# Mutating an antibody against an archaeal DNA methyltransferase

The target is methylated-DNA--[protein]-cysteine S-methyltransferase from unclassified Candidatus Micrarchaeota, possibly just one domain.

Target sequence (residues named without a prefix): MAGEFEENVFSACAQIERGRVSTYMDIAKAIGRPGAARAVGNVLNKNRKKSVPCHRVVRSEGRVGGFAKGGRERQRMLGKEGIETRKGRIVDFGGRFRRLRCIFK

Starting antibody Fv (heavy chain H: and light chain L:, each numbered sequentially): VH: EVQLVQSGAEVKKPGESLKISCKGSGYEFTSRFIGWVRQMPGKGLEWMGIIFLLDSKTRYSPSFQGQVTISADKSISTAYLQWSSLKASDTAMYYCAREAPYREDVASDIWGQGTMVTVSS VL: DIQMTQSPSTLSASVGDRVTITCRASQSISDDVAWYQQRPGKAPKLLIYKASTLQSGVPSRFSGSGSGTEFTLTISSLQPDDFATYYCQHASPDTPPYTFGQGTKVEIK

Folding the sequences together gives this model.
């Protein structure tokens, strides 16, 4: 059901602590849908819940997006958590990235 | 500082209900799991179950499935352990403990002080 | 369910002794083992996770090793505060319940 997928994406995303990041692919893996990274991105782009830290979900290799309006806001929000970005990429991505546990069914 | 503070000791009779609490502070409560652990007098640690606070989804040890209810109120950063009808064999110390959500760090790194529950006629 | 079997159940030792406690999993759990110390009347305290990673603030005399099904906790030189009960726990994230070993009580000789 579409609502269940969305809820699972939000639950996985909420596991990401301040100062850490994960990727759309890792969220998809954590919800048992490893092929669904694009759908994860679509769900997170629609998010309006403050308790779901969508800004902590980035693309592969720590890419946060470019000059687009959403990209600048994401970089600002990450900066408030001490996560530095340069040229649309997370500085020290390896130190910031964490693999998530699978969410409960 | 990061803390889990549990509700106080309870003395109950068989058949009574009980709900004990575990309140977290000093971290983003909804970004972590809370597990419950039983220790019967003079015995070892027994893992009872776990909850993720944001979605309230739970997993139980088979030994405790249907025997207790684990729940949470994320608005007050609190997890609960609840019995609908206590038995004398429920007499034990009960701990709550925090677990990290990451595959690299799975362990209970912060523990509550424990809640002693005594059930006697 | 994955069972964790500790040995010994009890050991007597003196300050300064090297102490080794073992834990065996009923099936392979890679390095997903945690070790806890419980002093009398106190909550458990995390010592080691992922089999060999020392928790912040834990003295370096504690160490862990192992992978697969066999794991050890070593105290290189026992101190007065180390007389306690020690528990291993399987922590393989996709395979609850996260069971504890039965415990090893380290007593003063």
């Amino acid at each position: 059901m579409a609502g269940e997928f969305e809820e699972n994406v939000f639950s996985a995303c909420a596991q990401i602590e301040r100062g850490r990041v994960s990727t759309y692919m890792d969220i998809a893996k954590a919800i048992g849908r490893p092929g669904a990274a694009r759908a994860v991105g679509n769900v997170l782009n629609k998010n309006r819940k403050k308790s779901v830290p969508c800004h902590r979900v980035v693309r592969s290799e720590g890419r946060v997006g470019g000059f687009a309006k959403g990209g600048r806001e994401r970089q600002r929000m990450l900066g408030k958590e001490g996560i530095e970005t340069r040229k649309g990429r997370i500085v020290d991505f390896g130190g910031r990235f964490r693999r998530l546990r699978c969410i409960f069914k | 500082e990061v803390q889990l503070v549990q509700s106080g000791a309870e003395v109950k009779k068989p058949g009574e209900s009980l709900k004990i609490s575990c309140k977290g502070s000093g971290y983003e409560f909804t970004s972590r799991f809370i597990g419950w652990v039983r220790q019967m007098p003079g015995k070892g640690l027994e893992w009872m179950g776990i909850i993720f606070l944001l979605d309230s989804k739970t997993r139980y040890s088979p030994s405790f499935q249907g025997q207790v209810t684990i729940s949470a109120d994320k608005s007050i950063s609190t997890a609960y352990l609840q019995w609908s009808s206590l038995k004398a064999s429920d007499t034990a110390m009960y701990y709550c403990a925090r677990e990290a959500p990451y595959r690299e760090d799975v362990a209970s790194d912060i523990w509550g002080q424990g809640t002693m529950v005594t059930v006697s006629s | 369910d994955i069972q964790m079997t500790q040995s010994p159940s009890t050991l007597s030792a003196s300050v300064g002794d090297r102490v080794t406690i073992t834990c065996r999993a009923s099936q392979s759990i890679s390095d997903d083992v945690a070790w806890y110390q419980q002093r009398p009347g106190k909550a458990p305290k995390l010592l080691i996770y992922k089999a060999s990673t020392l928790q912040s603030g834990v003295p370096s005399r504690f160490s862990g090793s192992g992978s697969g099904t066999e794991f050890t906790l070593t105290i290189s030189s026992l101190q007065p505060d180390d007389f306690a009960t020690y528990y291993c726990q399987h922590a393989s994230p996709d395979t609850p319940p996260y069971t504890f070993g039965q415990g090893t009580k380290v007593e003063i000789k």

All structures and outcomes here are computed predictions, untested by experiment.

## Glycine in place of H:Phe33

Q: In CDR-H1, H:Phe33 lies against the target's Gln15, Arg101 and Phe104. Explain what glycine here does to predicted binding, relative to the reference (the best design so far).

A: It greatly impairs predicted binding, so the reference stays. The mutant has no reliable pose. Removing the ring probably leaves a cavity between the target's helix and its Arg101 loop.

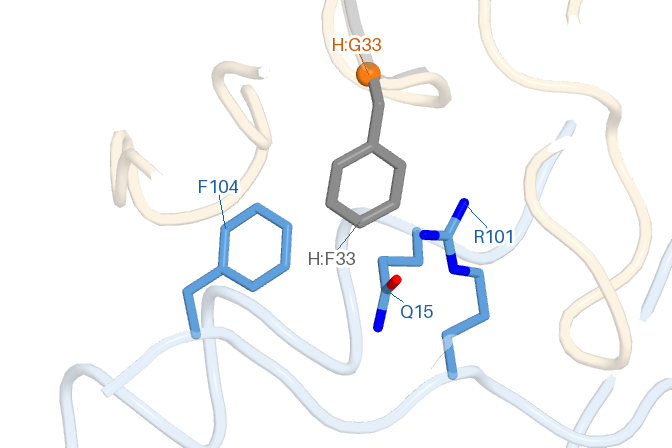
Glycine (orange) in place of H:Phe33 (gray), overlaid on the reference pose, with target Gln15, Arg101 and Phe104 (blue). These views use one predicted model apiece and draw its polar contacts as dashes; the discussion ignores those that don't recur across predictions.

## Leucine, serine, proline and histidine in place of H:Glu28, H:Thr58, H:Asp105 and L:Tyr98

Q: H:Glu28 has no lasting target contact, H:Thr58 grazes Phe104, H:Asp105 grazes Arg98, and L:Tyr98 hydrogen-bonds to Arg101. With leucine, serine, proline and histidine in their respective places, is the mutant predicted to bind better?

A: No, it is predicted worse and is dropped. Its pose is uncertain. Histidine may miss Arg101, or proline may distort CDR-H3, but no single mutation can be blamed.

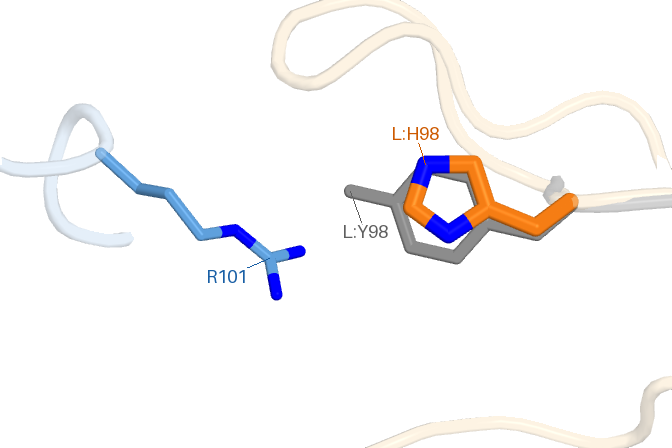
Histidine in place of L:Tyr98, overlaid on the reference pose, with target Arg101.

## Glycine in place of H:Ala100

Q: In CDR-H3, H:Ala100 hydrogen-bonds through its backbone to Arg101. Which is predicted to bind more tightly, the glycine mutant or the reference?

A: The mutant, by a wide margin, and it becomes the reference. The backbone bond survives and H:Tyr102 gains contact with Arg20, while H:Asp55 and H:Glu104 lose some packing. Glycine's backbone freedom may let the loop settle better.

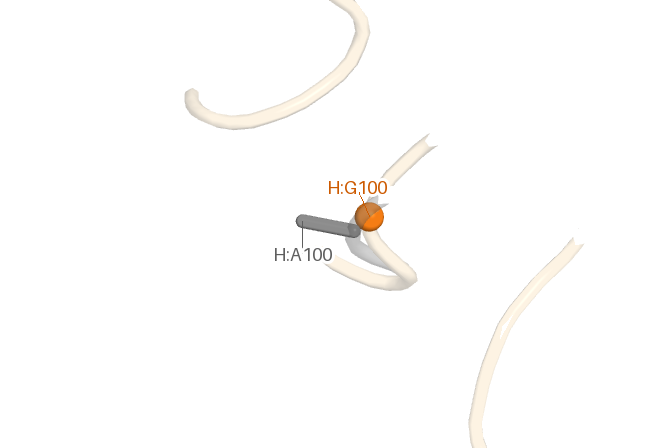
Glycine in place of H:Ala100, with no target residue close enough to draw.

## Serine in place of H:Leu54

Q: In CDR-H2, H:Leu54 rests on Ala14 of the target's helix. Explain what serine here does to predicted binding.

A: It leaves predicted binding about unchanged, and leucine is retained. Serine hardly reaches Ala14, suggesting that leucine's contact contributes little.

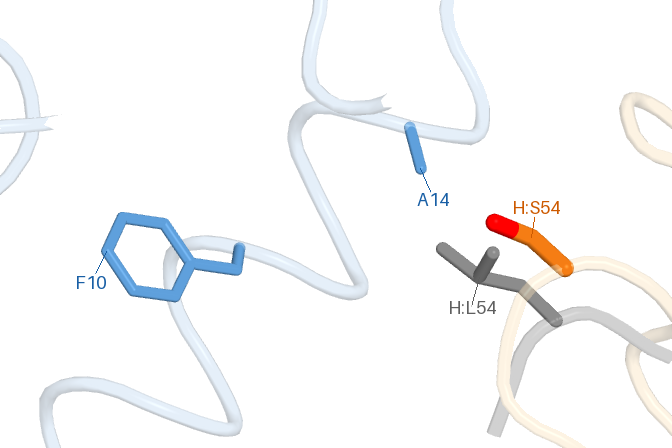
Serine in place of H:Leu54, with target Phe10 and Ala14.

## Isoleucine, glutamate, methionine and leucine in place of H:Phe52, H:Asp55, H:Pro101 and H:Tyr102

Q: H:Phe52 touches Ser11 and Gln15, and H:Asp55 hydrogen-bonds to Ser11. H:Pro101 touches Gln15 and Glu17 and pairs backbones with Arg101. H:Tyr102 hydrogen-bonds to Glu17 and lies against Arg20, Arg98 and Leu100. With isoleucine, glutamate, methionine and leucine in their respective places, is the mutant predicted to bind better?

A: No, it is predicted far worse, and the reference stands. The pose shifts: isoleucine moves to Ile103 and Phe104, glutamate bonds to Asn8, methionine touches Ala12 and Gln15, and leucine keeps only Leu100. H:Arg32 also loses its salt bridge to Glu17. Losing hold of Glu17 may matter, but the mutations' effects cannot be separated here.

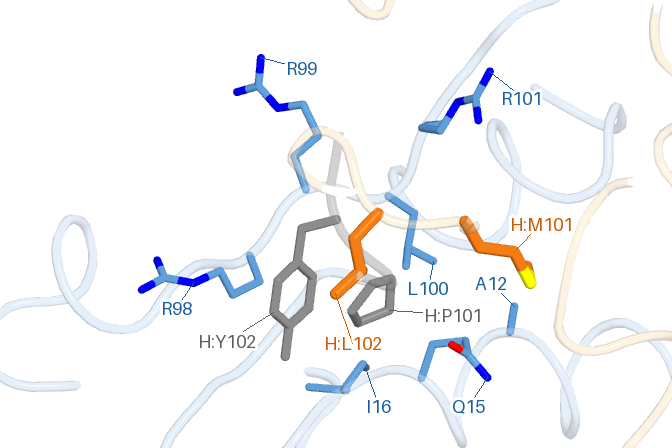
Leucine in place of H:Tyr102 and methionine in place of H:Pro101, with target residues including Gln15, Leu100 and Arg101.

## Histidine in place of H:Phe52

Q: H:Phe52 sits against Ser11 and Gln15. Which is predicted to bind more tightly, the histidine mutant or the reference?

A: The mutant, which becomes the new reference. Histidine touches the same residues, while H:Ser31 gains packing on Gln15 and Glu17, and H:Arg32 on Glu17. A smaller, polar ring plausibly suits this polar helix face and lets CDR-H1 approach.

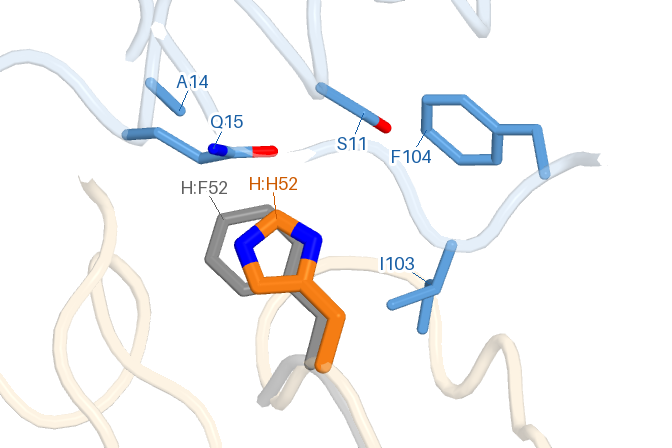
Histidine in place of H:Phe52, with target residues including Ser11, Ala14 and Gln15.

## Arginine in place of H:Pro101

Q: H:Pro101 nestles against Gln15 and Glu17, its backbone hydrogen-bonding to Gln15 and Arg101. Explain what arginine here does to predicted binding.

A: It impairs predicted binding, so proline stays. Arginine touches the same residues and bonds to Gln15's backbone, but H:Ser31 loses Gln15 and Glu17. Proline's compact, rigid ring may shape the loop and leave room for CDR-H1.

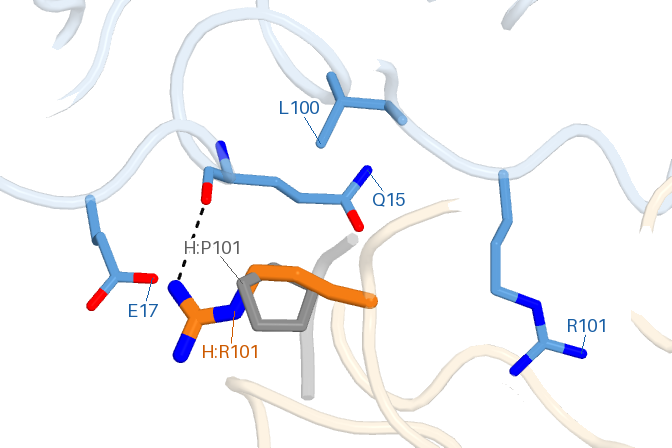
Arginine in place of H:Pro101, with target Gln15, Glu17, Leu100 and Arg101.

## Alanine in place of H:Val106

Q: In CDR-H3, H:Val106 leans on Arg101. Is the alanine mutant predicted to bind better?

A: No, it is predicted worse, and valine remains. Alanine still touches Arg101, and H:Glu104 gains a salt bridge to Arg99, so the contacts offer no clear explanation. Valine may cover the arginine more fully.

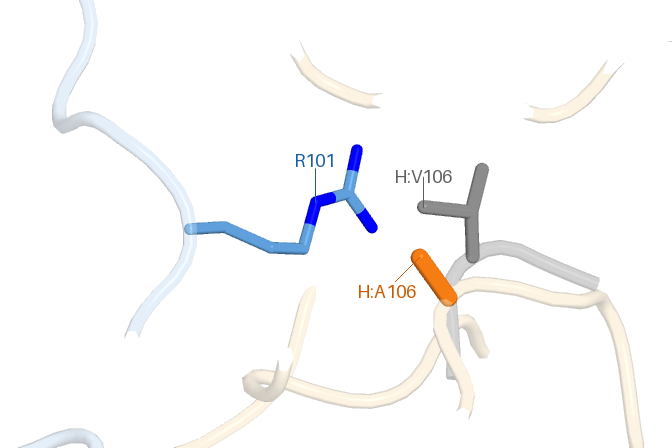
Alanine in place of H:Val106, with target Arg101.

## Glutamine in place of H:Arg32

Q: In CDR-H1, H:Arg32 packs against Glu17 and forms a salt bridge with it. Which is predicted to bind more tightly, the glutamine mutant or the reference?

A: The reference, which is kept. Glutamine only brushes Glu17, and H:Ser31 loses that residue too. A shorter, neutral side chain cannot form the salt bridge, which probably anchors CDR-H1.

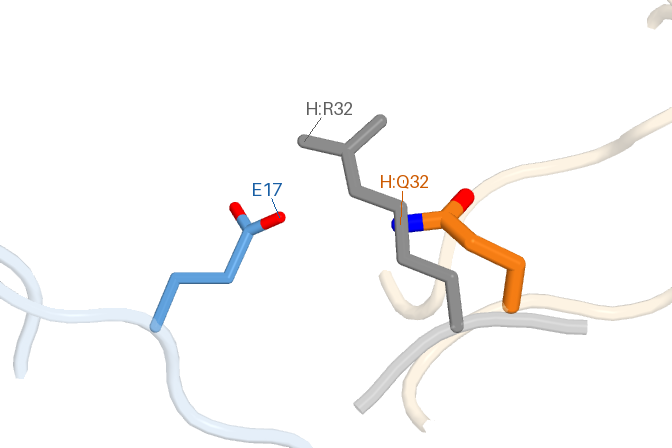
Glutamine in place of H:Arg32, with target Glu17.

## Leucine in place of H:Arg103

Q: In CDR-H3, H:Arg103 pairs backbones with Arg99 and lies along Arg99 and Leu100, putting like charges close together. Explain what leucine here does to predicted binding.

A: It severely impairs predicted binding and is not adopted. Leucine keeps these contacts, adds Arg101 and removes the like charge, so local contacts do not explain the result. Farther away, H:Ser31 loses Glu17 and H:Phe33 loses Gln15, hinting at a less favorable seating.

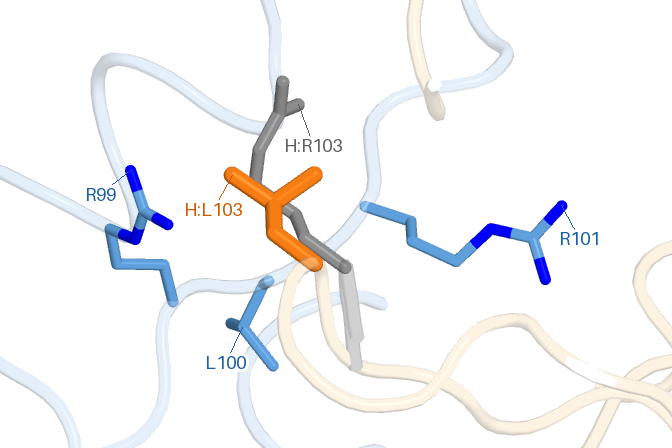
Leucine in place of H:Arg103, with target Arg99, Leu100 and Arg101.

## Leucine in place of H:Tyr102

Q: In CDR-H3, H:Tyr102 hydrogen-bonds to Glu17's backbone and lies against Arg20, Arg98 and Leu100. Is the mutant with leucine here, and no other mutation, predicted to bind better?

A: No, it is predicted far worse, so tyrosine stays. Leucine keeps only Arg98, and H:Ser31 loses Gln15 and Glu17. Tyrosine's long ring and hydroxyl seem to bridge two target loops in a way leucine cannot.

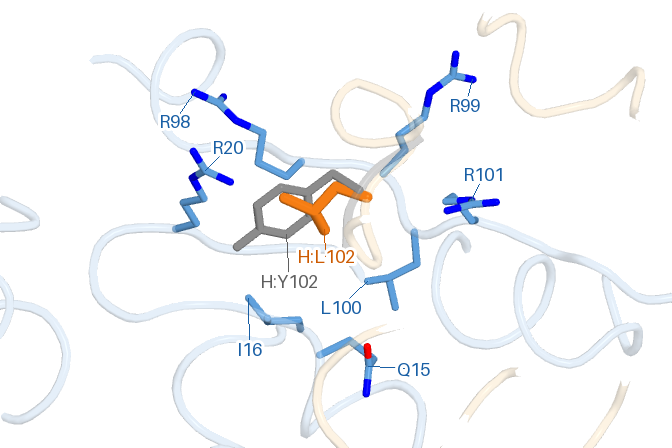
Leucine in place of H:Tyr102, with target residues including Arg20, Arg98 and Leu100.

## Phenylalanine, glycine, tyrosine and asparagine in place of H:Leu54, H:Asp55, L:Asp32 and L:Ser92

Q: H:Leu54 now only skims Phe10, Ser11 and Ala14, while H:Asp55 hydrogen-bonds to Ser11. L:Asp32 and L:Ser92 have no lasting target contact. With phenylalanine, glycine, tyrosine and asparagine in their respective places, which is predicted to bind more tightly, mutant or reference?

A: The mutant, and all four mutations carry into the new reference. Phenylalanine settles against Phe10, Ser11, Ala14, Ser51 and Val52. Glycine gives up the Ser11 bond, tyrosine grazes Arg99, and asparagine makes no lasting contact. Covering this largely hydrophobic patch could explain the gain, though the credit belongs to the set.

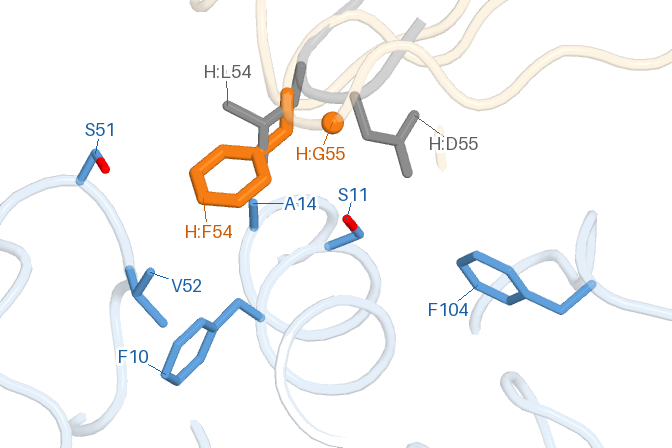
Phenylalanine in place of H:Leu54 and glycine in place of H:Asp55, with target residues including Phe10, Ser11, Ala14 and Val52.

## Isoleucine in place of H:Phe54

Q: H:Phe54 covers Phe10, Ser11, Ala14, Ser51 and Val52. Explain what isoleucine here does to predicted binding.

A: It impairs predicted binding, and phenylalanine stays. Isoleucine lies instead against Asn8, Ser11 and Gln15, and H:Ser31 loses Glu17. Given that leucine and serine look equivalent, the patch seems to reward a broad aromatic ring rather than hydrophobicity alone.

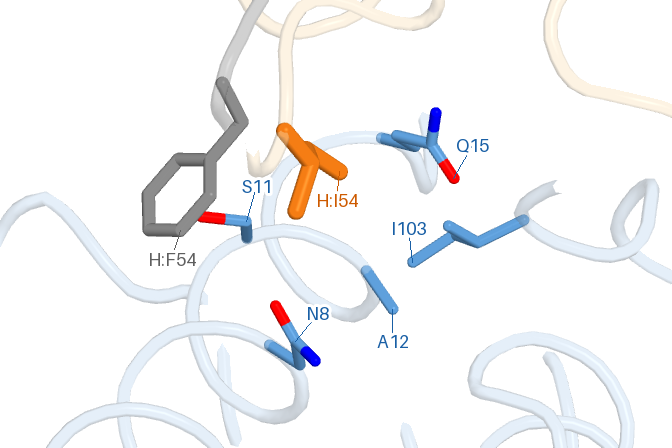
Isoleucine in place of H:Phe54, with the reference overlaid on the mutant's pose and target residues including Asn8, Ser11 and Gln15.

## Histidine in place of H:Pro101

Q: H:Pro101 touches Gln15 and Glu17 and pairs backbones with Arg101. Is the histidine mutant predicted to bind better?

A: No, it is predicted much worse and is set aside. Histidine keeps the backbone pairing and bonds to Gln15's backbone, but it loses packing on Glu17, as do H:Ser31 and H:Arg32. Its ring apparently cannot reproduce proline's fit or backbone restraint.

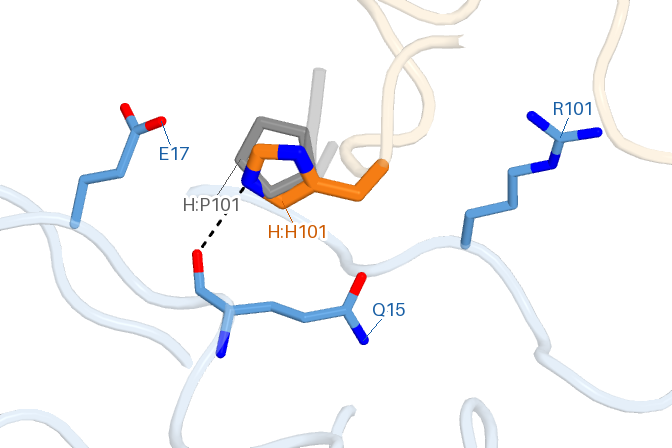
Histidine in place of H:Pro101, with target Gln15, Glu17 and Arg101.

## Aspartate in place of H:Pro101

Q: The same proline lies against Gln15 and Glu17, bonded to Arg101's backbone. Which is predicted to bind more tightly, the aspartate mutant or the reference?

A: The reference, by far, so it stays. Aspartate keeps Gln15 and the backbone pairing, but it, H:Ser31 and H:Arg32 lose packing on Glu17. Charge repulsion may contribute, yet arginine and histidine also fare worse, pointing to proline's shape as the common factor.

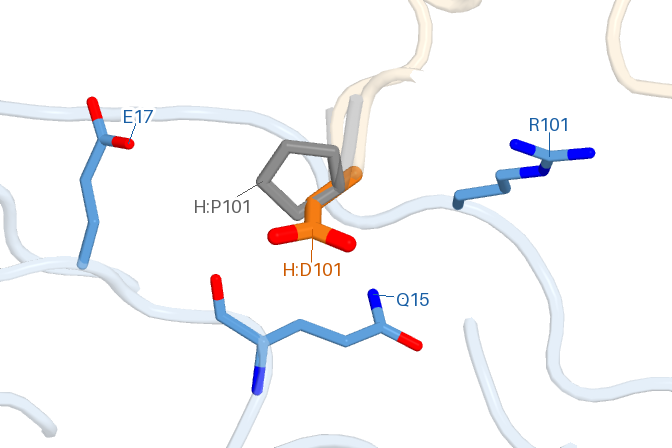
Aspartate in place of H:Pro101, with target Gln15, Glu17 and Arg101.

## Aspartate in place of H:Arg103

Q: H:Arg103 touches Leu100 and the like-charged Arg99, whose backbone it bonds to. Explain what aspartate here does to predicted binding.

A: It impairs predicted binding, and arginine is retained. Aspartate keeps the backbone bond and forms a salt bridge with Arg99, but loses Leu100, while H:Tyr102 loses Arg20. Since leucine also fares worse, arginine's length and polar tip may matter more than charge matching.

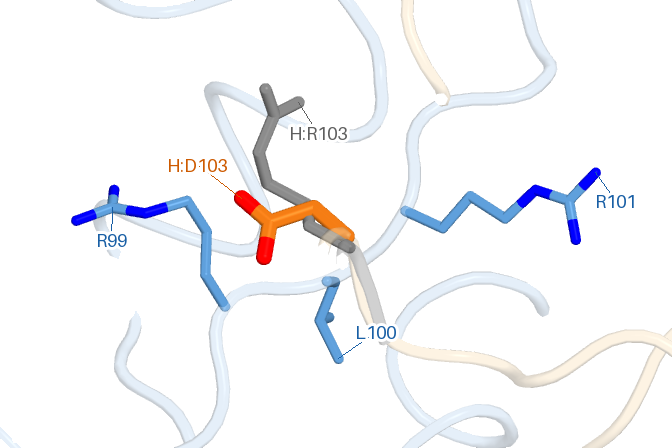
Aspartate in place of H:Arg103, with target Arg99, Leu100 and Arg101.

## What the target wants from a binder

The best design carries H:His52, H:Phe54, H:Gly55, H:Gly100, L:Tyr32 and L:Asn92. It has a confidently modelled interface and is predicted to bind far better than the start.

Final sequence: VH: EVQLVQSGAEVKKPGESLKISCKGSGYEFTSRFIGWVRQMPGKGLEWMGIIHLFGSKTRYSPSFQGQVTISADKSISTAYLQWSSLKASDTAMYYCAREGPYREDVASDIWGQGTMVTVSS VL: DIQMTQSPSTLSASVGDRVTITCRASQSISDYVAWYQQRPGKAPKLLIYKASTLQSGVPSRFSGSGSGTEFTLTISSLQPDDFATYYCQHANPDTPPYTFGQGTKVEIK

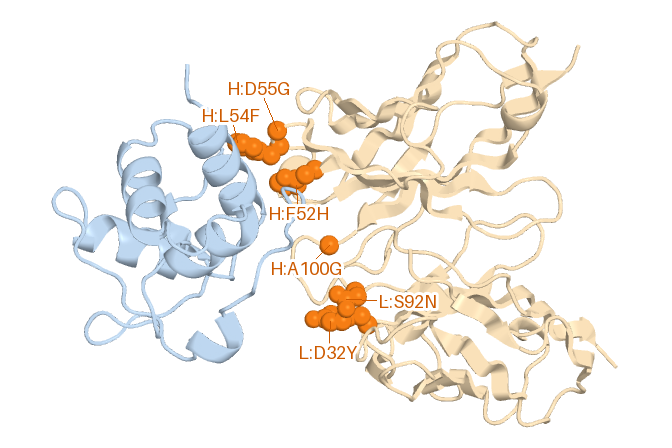
The final complex, with the target pale blue, the binder pale orange and side chains that differ from the start as orange spheres.

The heavy chain carries the modelled interface. In CDR-H3, the predictions favor flexible H:Gly100, rigid H:Pro101 and long H:Arg103, whose backbones bond to the target's Arg99–Arg101 stretch. They also favor H:Tyr102 bridging Glu17 and Leu100, and H:Val106 covering Arg101, which forms a salt bridge with H:Glu99.

Around the target's helix and the loop after it, they favor positive H:Arg32 at Glu17, aromatic H:Phe33 between Gln15 and Arg101, polar H:His52 beside Ser11, and broad H:Phe54 over Phe10, Ala14 and Val52.

They disfavor shrinking H:Phe33, H:Tyr102 or H:Val106, neutralizing H:Arg32, replacing H:Pro101, and trading away H:Arg103 merely to relieve its like-charge contact.